Scientist: The target is a nucleotidyltransferase: MTDFEGLIRVLVEGQVEFILVGGAAATAHGSSRLTTDLDVVYGRSKQNLDRLASCLAPHHPYLRGAPEGLPFQFDARTLRSGLNFTLITDLGALDLLGEIPGGGRYEDLLPHTIELDLFGVSCRCVTLSRLIDVKRAAGRPKDFDALAELEAIREEQDSGGTQ

The starting binder is a nanobody, numbered sequentially along its chain: QVQLVESGGGLVQPGGSLRLSCAASGFAFKNYPMTWVRQAPGKGPEWIAVIIDPIYDYRTDSTKGRFTISRDNAKNTLYLQMTSLKPEDTALYYCAKSPGYPDDDDYRGPGTQVTVSS

The two are predicted to dock like this:
């Protein structure tokens, strides 16, 4: 079971620049669909990669699904070399995404975020409209029900906002 | 749909060389770490190497200096160059999308057999 509060707190207290996307972002916008991973888009500046490596290292990040003995080292060099990492940590499943289809990189998404108070800490989350755009750009059949739910949530918000 | 297809295995004498290929489709190959894993009969899976980008990789100690992992992102293809092959290298070799999990067949190929025998 993924400790969403624990993961978000580690990242925020580590001063990591990240944006909440995926299923947890959908939940923040009112989705009732279950999610098992924390998905974030992270900034790729040298300073941010150093912060990310430092704050997560105590939680033993490793490639999700890899058998023991794989010579994967979670550090800033590895983060600079790659882009998207699907990890398992002591706090659960964490996806570190350097870019996403339809949403781009951290800097591309940043103008399309809101700040949320989650678990007593401030956290950036992609807007509902941009989350819908990202899901649509992925174009996967398994996302059609999630997309329909998000579109319904947006329609309800728009209707209620005029009253 | 993710697809990974290995080729290049076969029977080789000790001291020989082989080059394995893994053709990838159904995902943004260049954005993900890729791995080679082998499984000898009656043994659990053993990670051999992982490649993050064309320049940076990590390799297991047992194959250090004999096996070289590489990728061609333009061709969506992963490679394993094997030299100085030994009988203990006999195994089914397969590629996996990192974080490929050996028990999750949806993210690994069917493998290519390498047999090192005199």
């Amino acid at each position: 079971m993924t400790d969403f509060e624990g993961l978000i707190r580690v990242l925020v207290e580590g001063q990591v620049e990240f944006i909440l996307v995926g299923g947890a972002a959908a939940t923040a916008h009112g989705s009732s669909r279950l999610t098992t991973d924390l998905d974030v888009v992270y900034g790729r500046s040298k300073q941010n990669l150093d912060r990310l490596a430092s704050c997560l290292a105590p939680h033993h990040p490793y490639l999700r699904g890899a058998p023991e003995g794989l010579p994967f080292q979670f550090d800033a060099r590895t983060l600079r070399s790659g882009l998207n990492f699907t990890l398992i940590t002591d706090l659960g499943a964490l996806d570190l995404l350097g870019e996403i289809p339809g949403g781009g990189r951290y800097e591309d998404l940043l103008p399309h975020t809101i700040e949320l108070d989650l678990f007593g800490v401030s956290c950036r989350c992609v807007t509902l409209s941009r989350l819908i755009d990202v899901k649509r750009a992925a174009g996967r059949p398994k996302d059609f029900d999630a997309l329909a739910e998000l579109e319904a949530i947006r329609e309800e918000q728009d209707s209620g906002g005029t009253q | 749909q993710v697809q990974l297809v290995e080729s290049g295995g076969g029977l080789v004498q000790p001291g020989g060389s082989l080059r394995l290929s893994c053709a990838a489709s159904g995902f943004a190959f260049k954005n993900y770490p890729m791995t080679w894993v082998r499984q000898a009969p009656g043994k659990g899976p053993e990670w051999i190497a992982v490649i993050i980008d064309p320049i940076y990789d990590y390799r297991t100690d047992s194959t250090k200096g004999r096996f070289t992992i590489s990728r061609d992102n333009a061709k969506n293809t992963l490679y394993l160059q094997m030299t100085s092959l030994k009988p203990e290298d006999t195994a089914l070799y397969y590629c996996a999308k990192s974080p490929g999990y050996p028990d999750d067949d949806d993210y690994r190929g069917p493998g290519t057999q390498v047999t090192v025998s005199s």

Colleague: All structures and effects on binding here are computed predictions, not laboratory measurements.

Scientist: Quick sanity check on the binder edit D53Y: gain, loss, or wash?

Colleague: A predicted loss. In CDR2, D53 rests against the target's S81, and with tyrosine the binder has no reliable placement. The ring may be too bulky there.

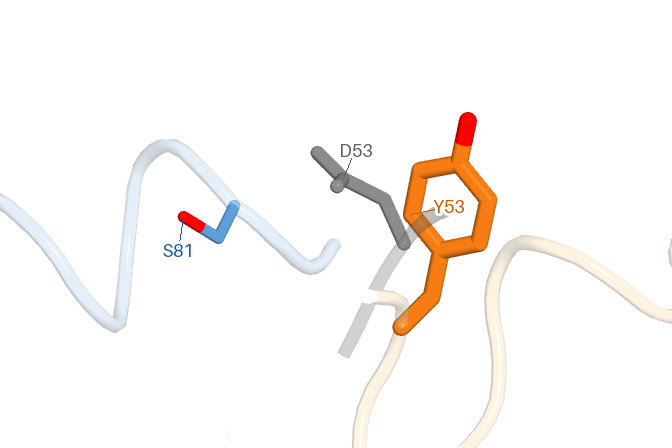
D53Y beside target S81, with the old side chain gray, the new one orange and target residues blue. The close-ups each come from a single predicted structure, whose polar contacts are dashed; some don't hold up in repeat predictions, and the text doesn't count them.

Scientist: Tell me plainly whether S98K with Y101R helps or harms binding.

Colleague: Harms, by prediction. In the parent's CDR3, S98 grazes target T86 and Y101 has no stable partner. With both positive charges added, the pose becomes uncertain, and neither edit can be blamed alone.

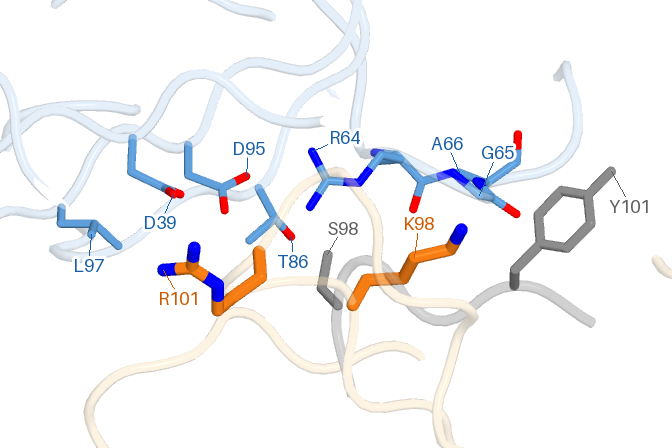
S98K and Y101R laid onto the parent's pose, near target D39, R64, T86 and D95.

Scientist: Will N31L let the binder engage the target more strongly?

Colleague: No, less strongly, as modelled. N31 in CDR1 lies against target L83, and its backbone hydrogen-bonds to that of target N84. Leucine could in principle preserve both contacts, yet no dependable pose emerges.

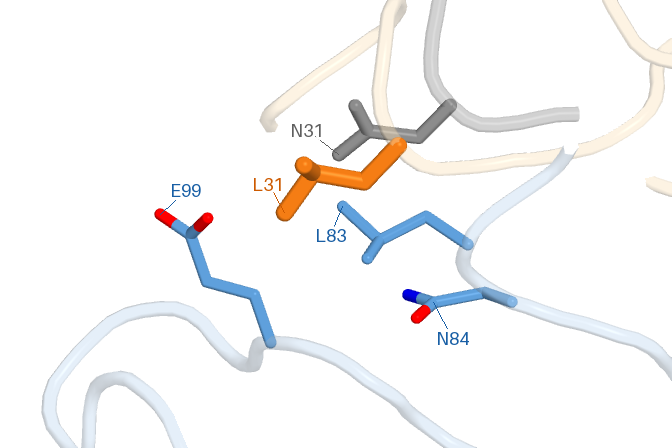
N31L near target L83, N84 and E99.

Scientist: Can you tell me whether N31R damages the interface?

Colleague: Yes, predicted binding suffers, and again the placement is unclear. Since both a hydrophobic and a charged replacement lose, compact asparagine may best support the backbone pairing with target N84.

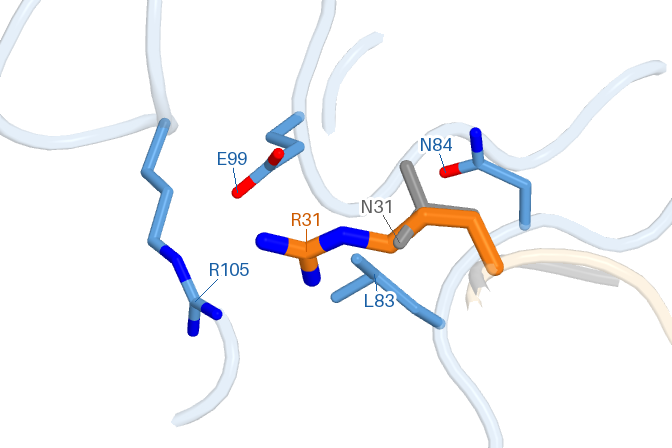
N31R laid onto the parent's pose, near target L83, N84, E99 and R105.

Scientist: Is binding enhanced by the K30S variant?

Colleague: No, it is predicted to be essentially unaltered. Neither lysine nor serine at this CDR1 position keeps a contact with the target. The parent stays.

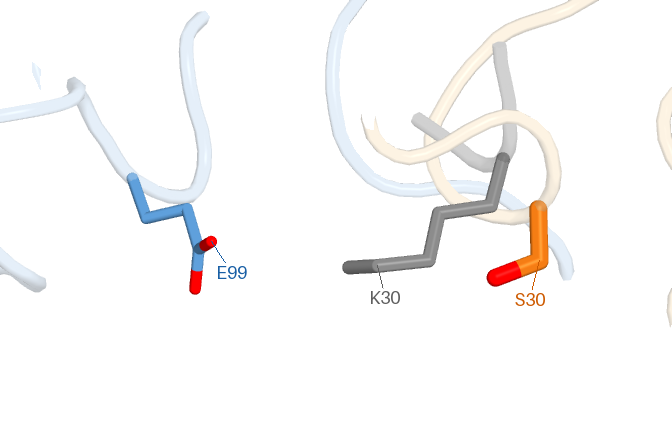
K30S with target E99.

Scientist: D53Y together with S98F: gain, loss, or wash?

Colleague: A computed loss. Aromatic rings replace small side chains beside target S81 and T86, and the binder finds no convincing pose. D53Y already loses alone, so this says little about S98F.

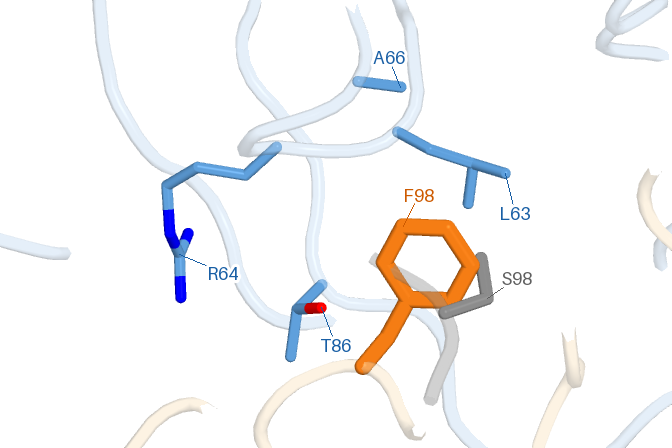
S98F near target L63, R64, A66 and T86.

Scientist: Does D53T with Y101N help or harm?

Colleague: Neither, really, in the prediction. Threonine keeps the contact with target S81, suggesting that it needs no negative charge. Binder position 101 still lacks a steady partner, and binder P99 loses its packing against target T86. Neither edit is kept.

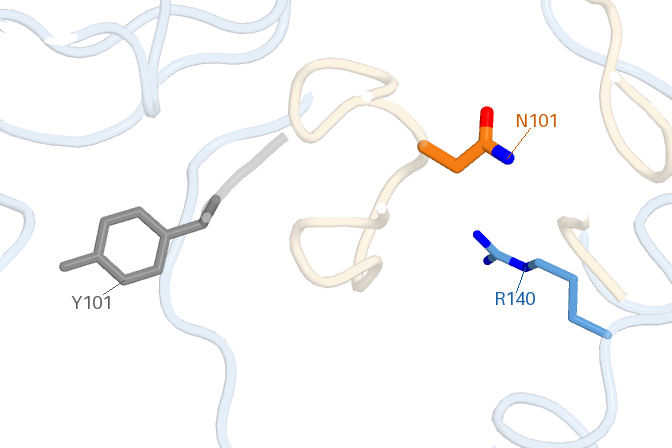
Y101N with target R140, the old binder laid onto the new pose.

Scientist: Will K30R with Y32L make the binder engage more strongly?

Colleague: No, weaker binding is expected, with no trustworthy pose. In CDR1, Y32 leans on target N84 while K30 has no lasting contact, so losing the ring is the likelier cause, though this variant cannot separate the edits.

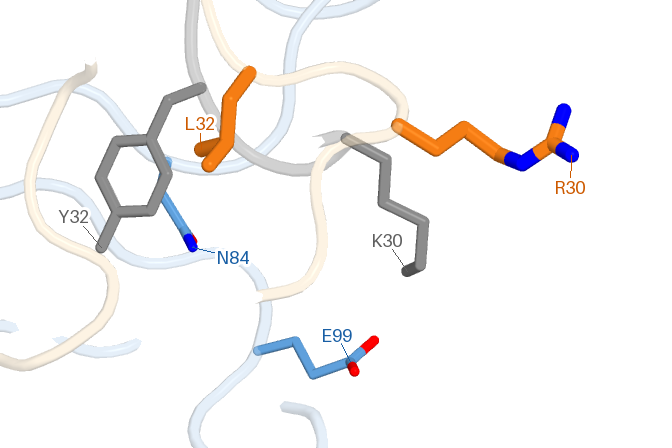
K30R and Y32L with target N84 and E99.

Scientist: Would you be able to tell me whether Y101S damages the interface?

Colleague: No, it benefits predicted binding and gives us a new parent. Where tyrosine has no steady contact, serine brushes target R64, while binder P99 loosens from target T86. A smaller residue may let CDR3 settle differently, but these contacts hardly explain the gain.

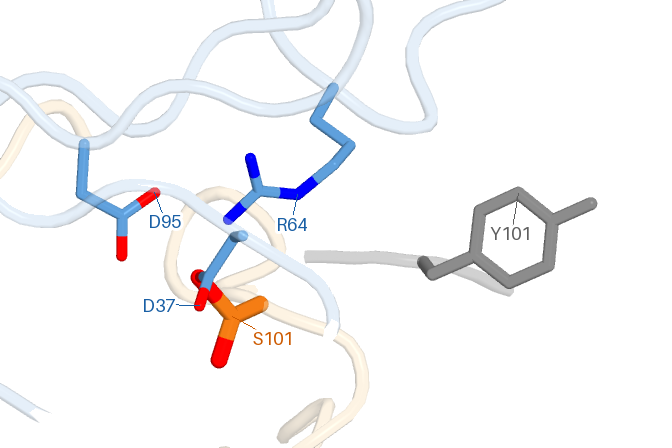
Y101S near target D37, R64 and D95, the old binder laid onto the new pose.

Scientist: On that parent, is binding enhanced by P33W?

Colleague: No, it is greatly diminished in the prediction. P33 in CDR1 sits against target F85, and tryptophan leaves the pose unresolved. Proline probably supplies both a snug nonpolar fit and a constrained loop shape.

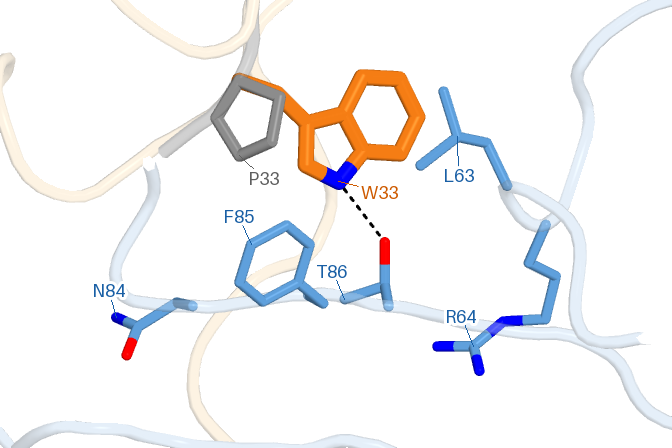
P33W near target L63, R64, N84, F85 and T86.

Scientist: Quick check on V50I with P99L: gain, loss, or wash?

Colleague: A modelled loss. At CDR2 position 50, isoleucine touches target L63 and L70 just as valine does. In CDR3, P99 skims target R64, G65 and T86, whereas leucine presses against R64. The contacts don't explain the decline, and either edit could be responsible.

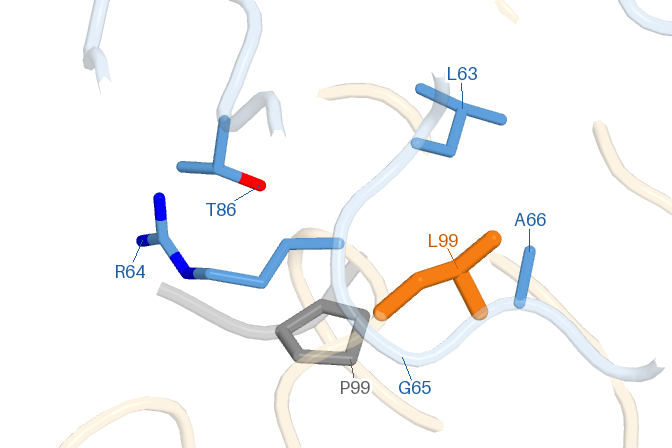
P99L near target R64, G65 and T86.

Scientist: Tell me plainly whether I52S helps or harms.

Colleague: It harms predicted binding badly. I52 in CDR2 nestles against target S81 and F85, and with serine the binder cannot be placed reliably. A small polar group presumably cannot replace isoleucine's hydrophobic cover for that phenyl ring.

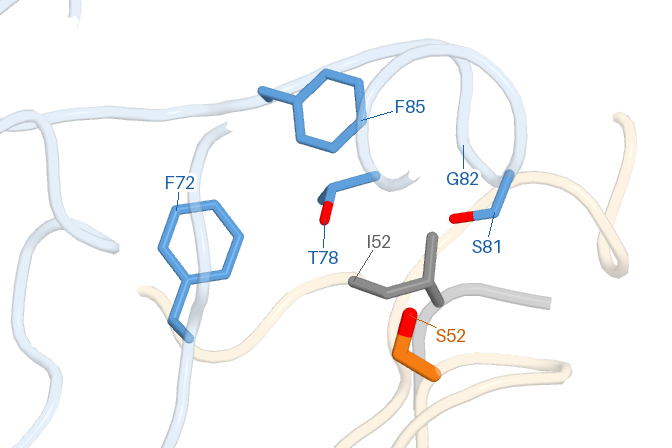
I52S near target F72, T78, S81 and F85.

Scientist: Will Y32E let the binder engage more strongly?

Colleague: No, far less strongly, as computed. In this parent, Y32 both lies against target N84 and hydrogen-bonds to it, while glutamate yields no settled pose. Together with the variant containing Y32L, this suggests that tyrosine's flat ring and polar tip suit the site.

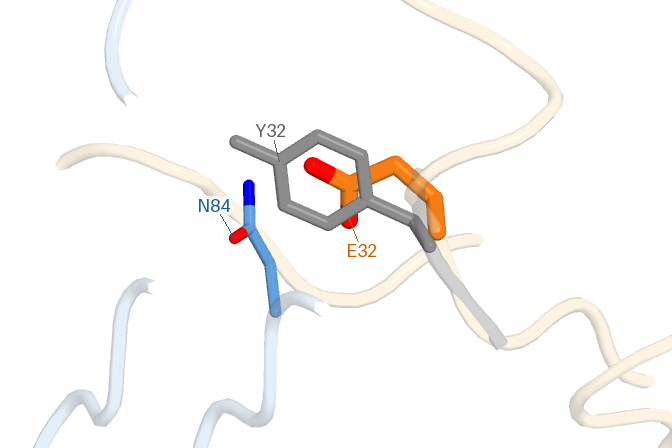
Y32E laid onto the parent's pose, beside target N84.

Scientist: Can you tell me whether Y58V damages the interface?

Colleague: No, binding is expected to hold about level, and the parent stays. Y58 in CDR2 contacts target P71, F72 and Q73, hydrogen-bonding to target T78 and the Q73 backbone. Valine simply packs against target L70, P71 and F72, so nonpolar contact seems sufficient.

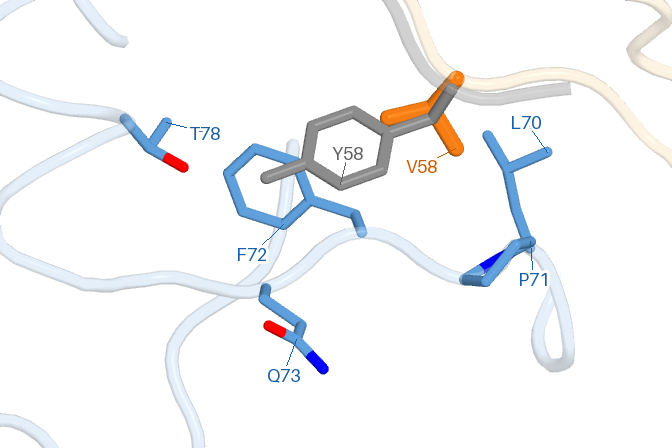
Y58V near target L70, P71, F72, Q73 and T78.

Scientist: Is binding enhanced by the Y58F variant?

Colleague: Yes, predicted binding is enhanced, and this becomes the parent. Phenylalanine keeps the packing against target P71, F72 and Q73 without the hydrogen bonds. Perhaps those bonds don't repay the cost of taking tyrosine's hydroxyl out of water.

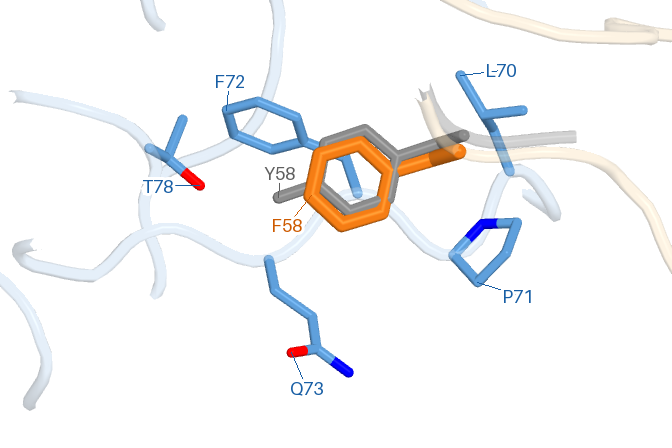
Y58F near target L70, P71, F72, Q73 and T78.

Scientist: D53S with F58M: gain, loss, or wash?

Colleague: A predicted gain, and both edits carry forward. Serine sits against target S81, which aspartate only grazes in the parent. Flexible, nonpolar methionine keeps phenylalanine's partners and also reaches target T78. Elsewhere, binder G100 gains a backbone hydrogen bond to target R64 and binder P102 packs against that arginine, while binder V50 loses target L63. Neither edit can take the credit alone.

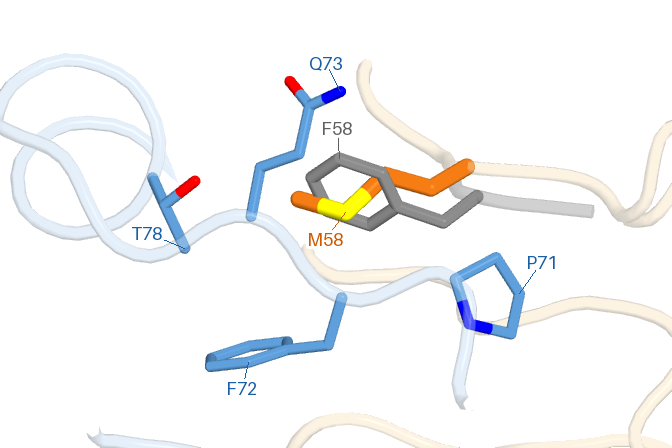
F58M near target P71, F72, Q73 and T78.

Scientist: Plainly, does S98F alone help or harm this parent?

Colleague: It harms modelled binding severely, so serine stays. Binder S98 now hydrogen-bonds to the backbone of target R64. Phenylalanine gives that up to touch target L63, R64, G65 and A66. The lost bond, or crowding of CDR3, probably outweighs the added packing.

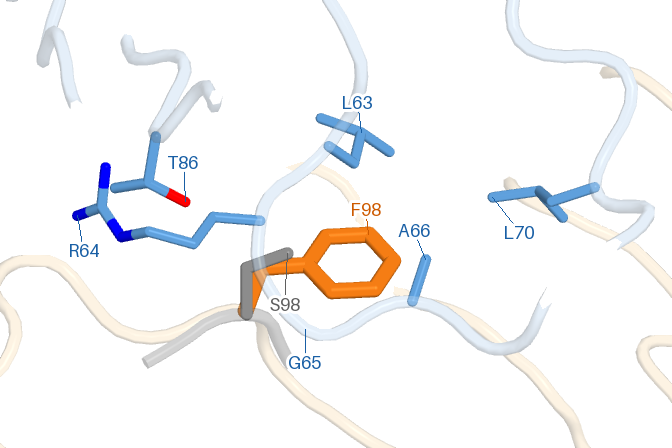
S98F near target L63, R64, G65 and A66.

Scientist: Which design is best overall?

Colleague: The one carrying D53S, Y58M and Y101S relative to the start. Its predicted binding is far better, and its interface is modelled with confidence: QVQLVESGGGLVQPGGSLRLSCAASGFAFKNYPMTWVRQAPGKGPEWIAVIISPIYDMRTDSTKGRFTISRDNAKNTLYLQMTSLKPEDTALYYCAKSPGSPDDDDYRGPGTQVTVSS

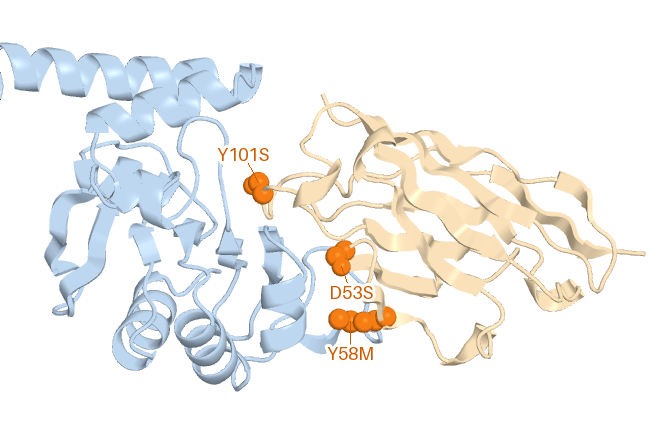
The whole final complex, with the target pale blue, the binder pale orange and side chains that differ from the start as orange spheres.

Scientist: So what does this target want from a binder?

Colleague: The predictions favor keeping CDR1's N31, Y32 and P33 along target L83, N84 and F85, where they supply backbone pairing, a hydrogen-bonding aromatic and a compact ring. They favor hydrophobic I52 against target F85, and a nonpolar side chain at binder position 58, phenylalanine or methionine, the latter seen only alongside S53. Binder position 53 appears to suit small residues. Framework W47 covers target A66, P67 and L70, and binder Y56 hydrogen-bonds to target T78, though no variant tests either.

In CDR3, the predictions favor serine at 98 and 101. In the best design, binder S98, P99 and G100 hydrogen-bond to target R64, binder P102 packs against it, and binder D104 forms a salt bridge with target K142.

They argue against large rings at binder positions 33, 53 and 98, against replacing N31 or Y32, and against trading I52 for a small polar residue.